User: The target is an MbcA/ParS/Xre antitoxin family protein from Thioalkalivibrio: MAEQNEIEVRVARIREKAAVIFEDPEKAEHWMRARNRVLEAAPIDLLDSDEGAEMVETVLHRIEHGVFS

The starting antibody Fv, numbered sequentially along each chain, is: VH: QVQLVQSGAEVKKPGASVKVSCKASGYTFTSSVTSWVRQAPGQGIEWMGWIHSLDGDTNYAQKVQGRVTMTTDRSTSTAYMDLRSLRSDDTAVYYCARKGLVYNSNGKPVEVSEVWGQGTTVTVSS VL: DVVMTQSPLSLPVTLGQPASISCRSSQSLLNSYGDTRLNWFQQRPGQSPRRLIYKASNRASGVPDRFSGSGSGTDFTLKISRVEAEDVGFYYCMQSVQAPATFGGGTKVEIK

Computed backbone of the complex, before any changes:
Amino acid sequence: MAEQNEIEVRVARIREKAAVIFEDPEKAEHWMRARNRVLEAAPIDLLDSDEGAEMVETVLHRIEHGVFS
Amino acid sequence: QVQLVQSGAEVKKPGASVKVSCKASGYTFTSSVTSWVRQAPGQGIEWMGWIHSLDGDTNYAQKVQGRVTMTTDRSTSTAYMDLRSLRSDDTAVYYCARKGLVYNSNGKPVEVSEVWGQGTTVTVSS
Amino acid sequence: DVVMTQSPLSLPVTLGQPASISCRSSQSLLNSYGDTRLNWFQQRPGQSPRRLIYKASNRASGVPDRFSGSGSGTDFTLKISRVEAEDVGFYYCMQSVQAPATFGGGTKVEIK
């Protein structure tokens, strides 16, 4: 498990990534908190572990170019 | 200010390979997808593919599938596009592009900008 | 692949006049997250492409308000309310709703 400070840094970083990918910071924040069918959880709830964070980043990467994950 | 600086022009013979680099200078995005496009002389823009710097995942256009390899080096903030088995119809200007956030005076992200490299001319001729 | 068709291919204009460029896609550009992934690019002579409009109607940072985008589904329009000398060049629409990303054939805007 990442330490609390590293989790906070990770959350901030992934929130910024989502904003870039959606090209909409407000929509990205909504996406972070809404249950995602592929992830079977809200993205923000997966970020307290390295495995969960990797899953979230993978989904984000594929959204930008229309590749669903 | 973020700039994407690409490697210089190349002149190649059919059957050779070319490797174009795209280095971010100034402020570097912590996670990025680098897209590659090309533009043949007097023609429109053709998408070649993208690569994600975090996991190295790629998506290539069908026309170049099997001849292209896109890679990244995170330590130098550089993306590469290697195109093999060159043909005369690969003559083009090759561009890379990346996206980043625009912040207001309070440090809040308010929109997204897109940054393009200056282009790399690749000429393939006998 | 999603086919993008632009018209006209060439658009001569007089300075100060409006210009309008059409782009039509072979399928809807609305993605599963509610975004219409249609972009407009400008390429001035001898320069890299520059994104003007994203998500059909949003102006990119630093783009003058004389540029506007509209449309939904499969039909899209880029308008320049008053053409300036610096607006000469090629304009391309592009979809990013699904891989591979595809561009329209381009529209050349020139001063007549």

All structures and binding outcomes here are computed rather than measured.

If we make heavy-chain Val110Leu, do we lose affinity?

Model: No, predicted affinity is kept. Either side chain at this CDR-H3 position only grazes target Pro25. Elsewhere, heavy-chain His52 gains contact with target Glu64, while heavy-chain Tyr103 loses its hydrogen bond to target Glu16 and heavy-chain Arg74 nears the like-charged target Arg13. The starting design remains the baseline.

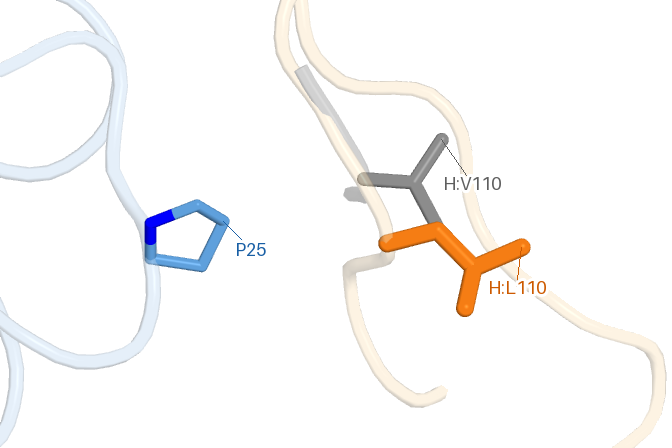
Heavy-chain Val110Leu beside target Pro25, with the old side chain gray, the new one orange and the target blue. Only one of the repeated predictions is pictured each time, with dashes for its possible hydrogen bonds; the text goes by what most predictions agree on, which may be fewer bonds.

User: Imagine a variant differing only by heavy-chain Ser35Thr. How does its affinity compare?

Model: Predicted affinity is comparable. Neither residue makes steady target contact from this CDR-H1 position, and the baseline stands.

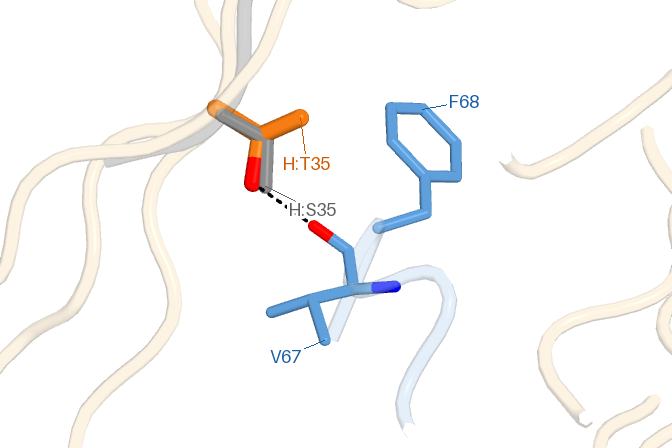
Heavy-chain Ser35Thr with target Val67 and Phe68, the old binder overlaid on the new pose.

User: Gain, loss or no change from heavy-chain Asp55Glu with Leu101Tyr?

Model: A large predicted loss, with no reliable binding pose. In the baseline, Asp55 in CDR-H2 has no steady contact, while Leu101 in CDR-H3 rests against target Glu16, Ala19 and Val20. Tyrosine may be too bulky there, though neither substitution is tested alone.

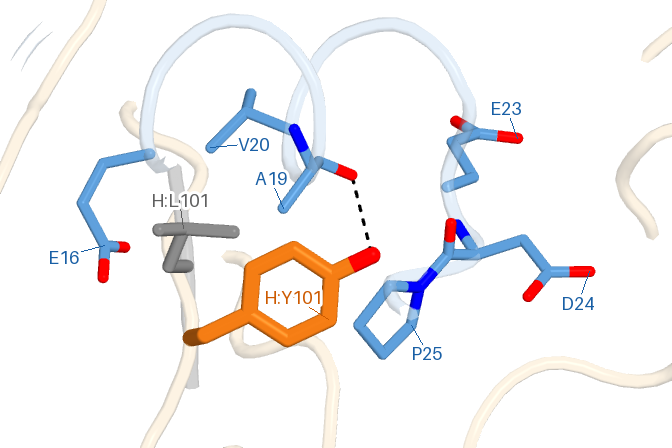
Heavy-chain Leu101Tyr with target Glu16, Ala19, Val20 and Glu23.

User: Up, down or flat: how does heavy-chain Tyr103Ile with light-chain Tyr54Arg affect binding?

Model: Sharply down in the prediction, and the pose is uncertain. Isoleucine lacks the hydroxyl of Tyr103, a CDR-H3 residue that hydrogen-bonds to target Glu16. Arginine replaces a framework ring that just brushes target Glu23. Either substitution could be responsible.

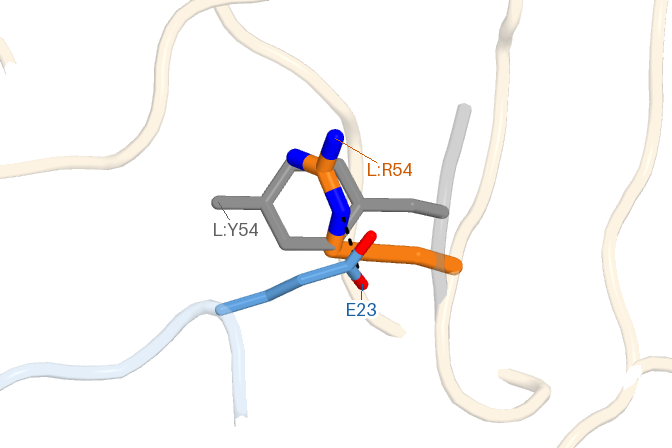
Light-chain Tyr54Arg with target Glu23.

User: Does a variant with heavy-chain Leu101Phe and light-chain Arg37Asn retain less affinity?

Model: Yes, it is predicted to retain far less, and it cannot be placed with confidence. A ring may again fit poorly where leucine meets target Ala19 and Val20. However, asparagine also removes a CDR-L1 positive charge that skims target Ile21, Phe22, Glu23 and Glu64.

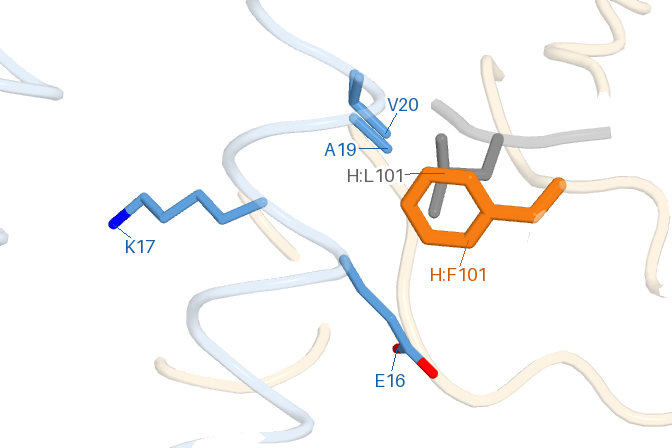
Heavy-chain Leu101Phe with target Glu16, Lys17, Ala19 and Val20.

User: If we make light-chain Tyr33Phe and Ala99Val, do we lose affinity?

Model: No, we gain predicted affinity, and this becomes the baseline. Phe33 in CDR-L1 keeps tyrosine's packing against target Phe22, Trp31 and Ile63 and its backbone hydrogen bond to target Lys27. Val99 in CDR-L3 loses alanine's backbone hydrogen bond with target His65. The hydrophobic patch may prefer a ring without a hydroxyl, but the contacts do not establish why the pair helps.

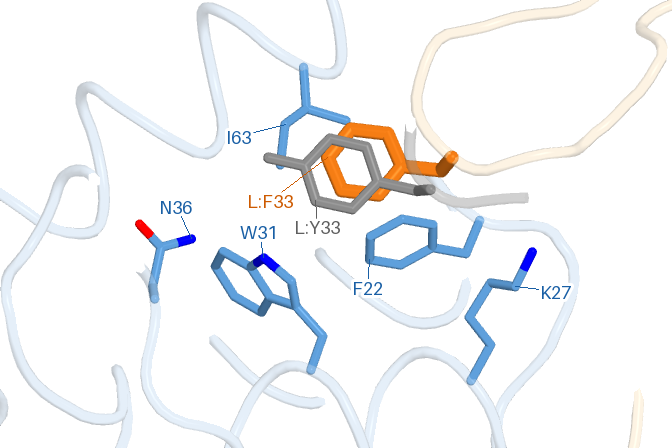
Light-chain Tyr33Phe with target Phe22, Lys27, Trp31 and Ile63.

User: Suppose only heavy-chain Lys99Arg is added to this baseline. How does affinity compare?

Model: Predicted affinity is much lower, with no dependable pose. Lys99 in CDR-H3 forms a salt bridge with target Glu23. Arginine keeps the charge, which suggests that its longer, broader side chain does not fit.

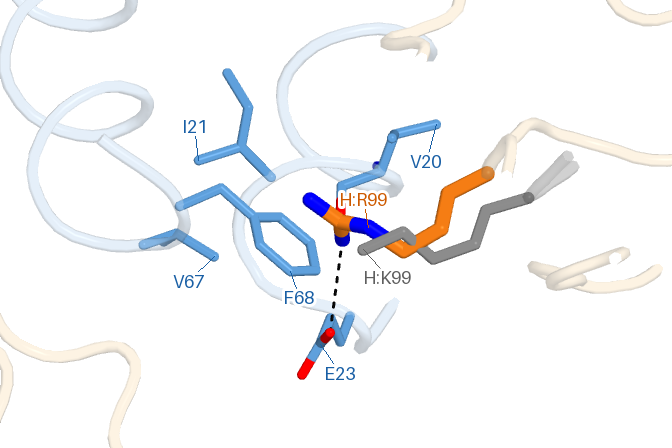
Heavy-chain Lys99Arg with target Val20, Ile21 and Glu23.

User: Gain, loss or no change from light-chain Asp35Asn with Val97Leu?

Model: A large computed loss, leaving the pose unresolved. Neutral asparagine cannot reproduce the salt bridge from Asp35 in CDR-L1 to target Lys27. Leucine also enlarges a CDR-L3 residue that lightly touches target Gly66 and Ser69, so crowding may contribute.

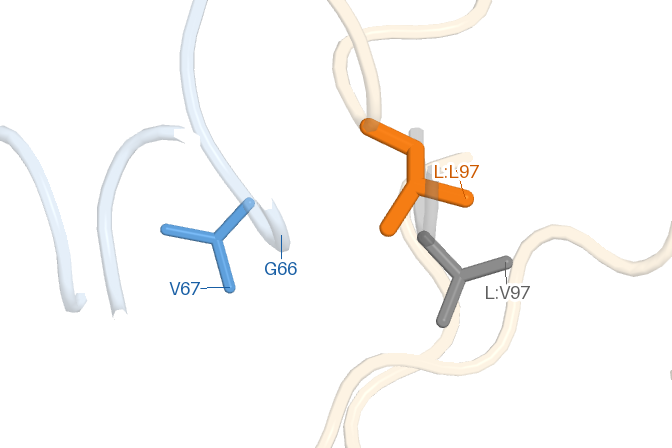
Light-chain Val97Leu with target Gly66 and Val67.

User: Is binding up, down or flat with light-chain Asp35Thr and Ser96Tyr?

Model: Predicted binding is far down, again without a trustworthy pose. Threonine also removes the charge that pairs with target Lys27. That bridge may matter, but tyrosine adds considerable bulk in CDR-L3, where Ser96 has no steady target contact, so the cause stays open.

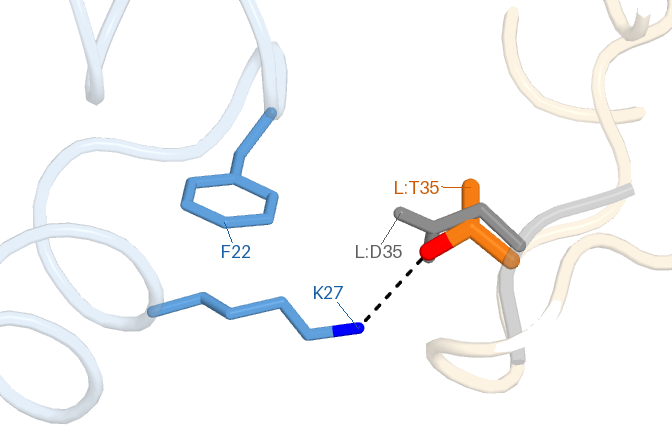
Light-chain Asp35Thr with target Phe22 and Lys27.

User: Does the light-chain Pro100Glu variant retain less affinity than the baseline?

Model: Yes, far less is predicted, and its placement is uncertain. Pro100 has no steady target contact, so lost contacts do not explain this. Proline may hold CDR-L3 in shape, or the new charge may be poorly accommodated.

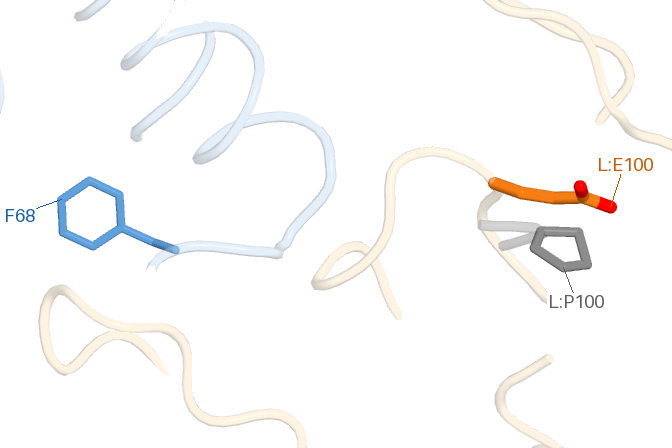
Light-chain Pro100Glu with target Phe68.

User: If we make heavy-chain Ser31Gly and Val33Asp, do we lose affinity?

Model: No, modelled affinity holds. These CDR-H1 positions give up packing against target Glu16 and Val20, and Asp33 sits near the like-charged target Glu64. In possible compensation, heavy-chain Trp50 hydrogen-bonds to target His65, heavy-chain Lys99 settles against target Val20 and Glu23, and heavy-chain Asp57 is no longer close to target Glu64. Neither substitution is kept.

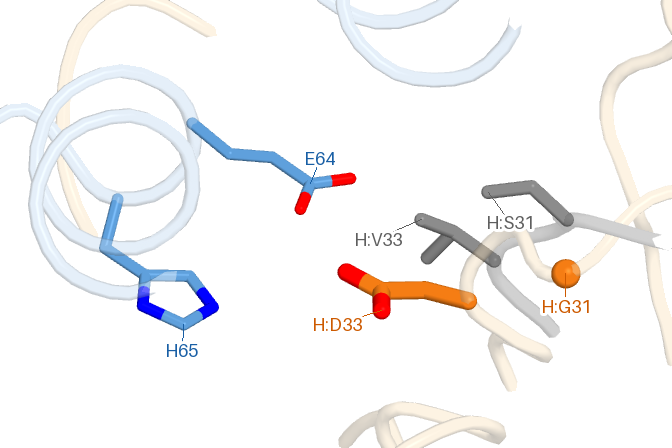
Heavy-chain Val33Asp and Ser31Gly with target Glu64 and His65, the old binder overlaid on the new pose.

User: Imagine the baseline with light-chain Ser32Glu and Val97Gly. How does its affinity compare?

Model: Predicted affinity is higher, and both substitutions join the baseline. Position 32 in CDR-L1 has no steady contact before or after, while Gly97 grazes target His65 and Gly66 instead of Gly66 and Ser69. Light-chain Val99 gains the backbone hydrogen bond with target His65, and heavy-chain Lys99 adds packing against target Glu23. Glycine may let CDR-L3 settle closer, although its effect is not isolated.

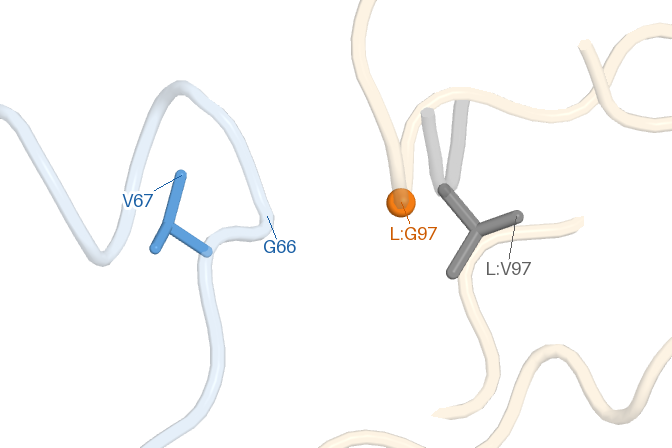
Light-chain Val97Gly with target Gly66 and Val67.

User: Gain, loss or no change from heavy-chain Pro109Tyr with Val110Tyr?

Model: A predicted loss. Pro109 in CDR-H3 lies against target Pro25, whereas Tyr109 finds no steady contact, and position 110 still only brushes that target proline. Lost packing or an altered loop shape could account for it.

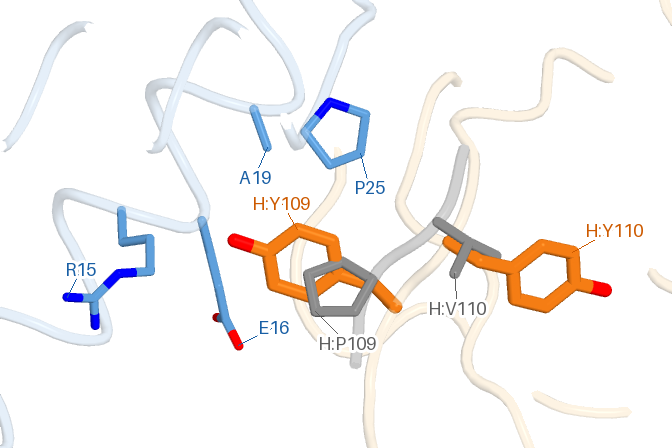
Heavy-chain Pro109Tyr and Val110Tyr with target Arg15, Glu16, Ala19 and Pro25.

User: Up, down or flat for heavy-chain Asp57Tyr?

Model: Predicted binding is up, making this the baseline. Asp57 in CDR-H2 forms a salt bridge with target Lys17 but sits near the negative target Glu64. Tyrosine instead packs against target His61 and hydrogen-bonds to target His65. These contacts and the relief of repulsion probably outweigh the lost bridge.

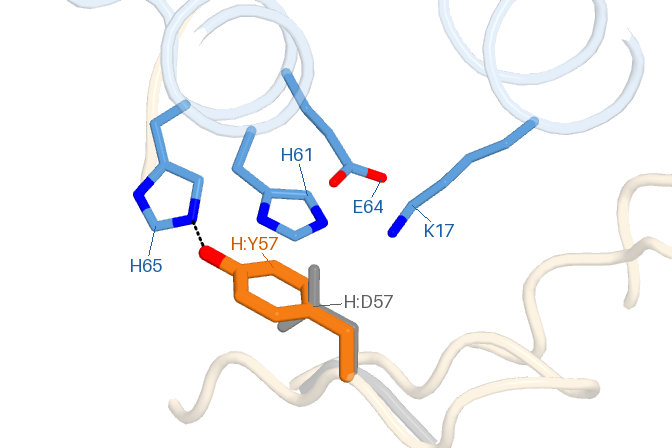
Heavy-chain Asp57Tyr with target Lys17, His61, Glu64 and His65.

User: Does the light-chain Tyr54Trp variant retain less affinity?

Model: Yes, much less by prediction, so tyrosine stays. Both rings make only glancing contact with target Glu23, which leaves the drop unexplained. This framework position may need tyrosine's shape or hydroxyl to support its neighbors.

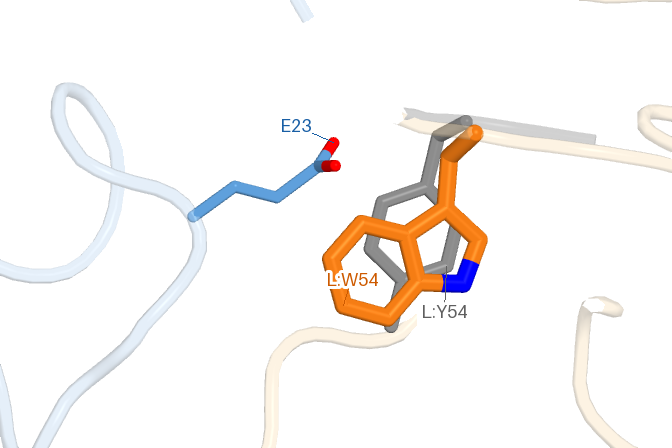
Light-chain Tyr54Trp with target Glu23.

User: Which design is best overall?

Model: The one carrying heavy-chain Asp57Tyr and light-chain Ser32Glu, Tyr33Phe, Val97Gly and Ala99Val. It has a confidently modelled interface and is predicted to bind far better than the start: VH: QVQLVQSGAEVKKPGASVKVSCKASGYTFTSSVTSWVRQAPGQGIEWMGWIHSLDGYTNYAQKVQGRVTMTTDRSTSTAYMDLRSLRSDDTAVYYCARKGLVYNSNGKPVEVSEVWGQGTTVTVSS VL: DVVMTQSPLSLPVTLGQPASISCRSSQSLLNEFGDTRLNWFQQRPGQSPRRLIYKASNRASGVPDRFSGSGSGTDFTLKISRVEAEDVGFYYCMQSGQVPATFGGGTKVEIK

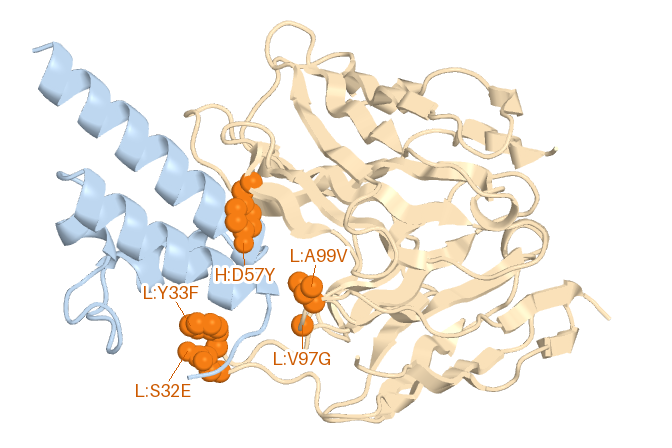
The final complex, with the target pale blue, the binder pale orange and side chains that differ from the start as orange spheres.

User: What does this target want from a binder?

Model: The predictions favor positive charges around target Glu23, supplied by heavy-chain Lys99 and light-chain Arg37 and Arg51. Acidic side chains meet the target's lysines: light-chain Asp35 pairs with target Lys27, and heavy-chain Asp55 with target Lys17.

They also favor an aromatic ring at light-chain 33 against target Phe22, Trp31 and Ile63, leucine at heavy-chain 101 against target Ala19 and Val20, and proline at heavy-chain 109 against target Pro25. Heavy-chain Tyr103 and Tyr57 hydrogen-bond to target Glu16 and His65 respectively, and that histidine also bonds with the backbone of light-chain 99.

The clearest things to avoid are arginine at heavy-chain 99, tryptophan at light-chain 54 and glutamate at light-chain 100. Paired substitutions argue more tentatively against rings at heavy-chain 101, replacing heavy-chain Tyr103 or Pro109, and neutralizing light-chain Asp35.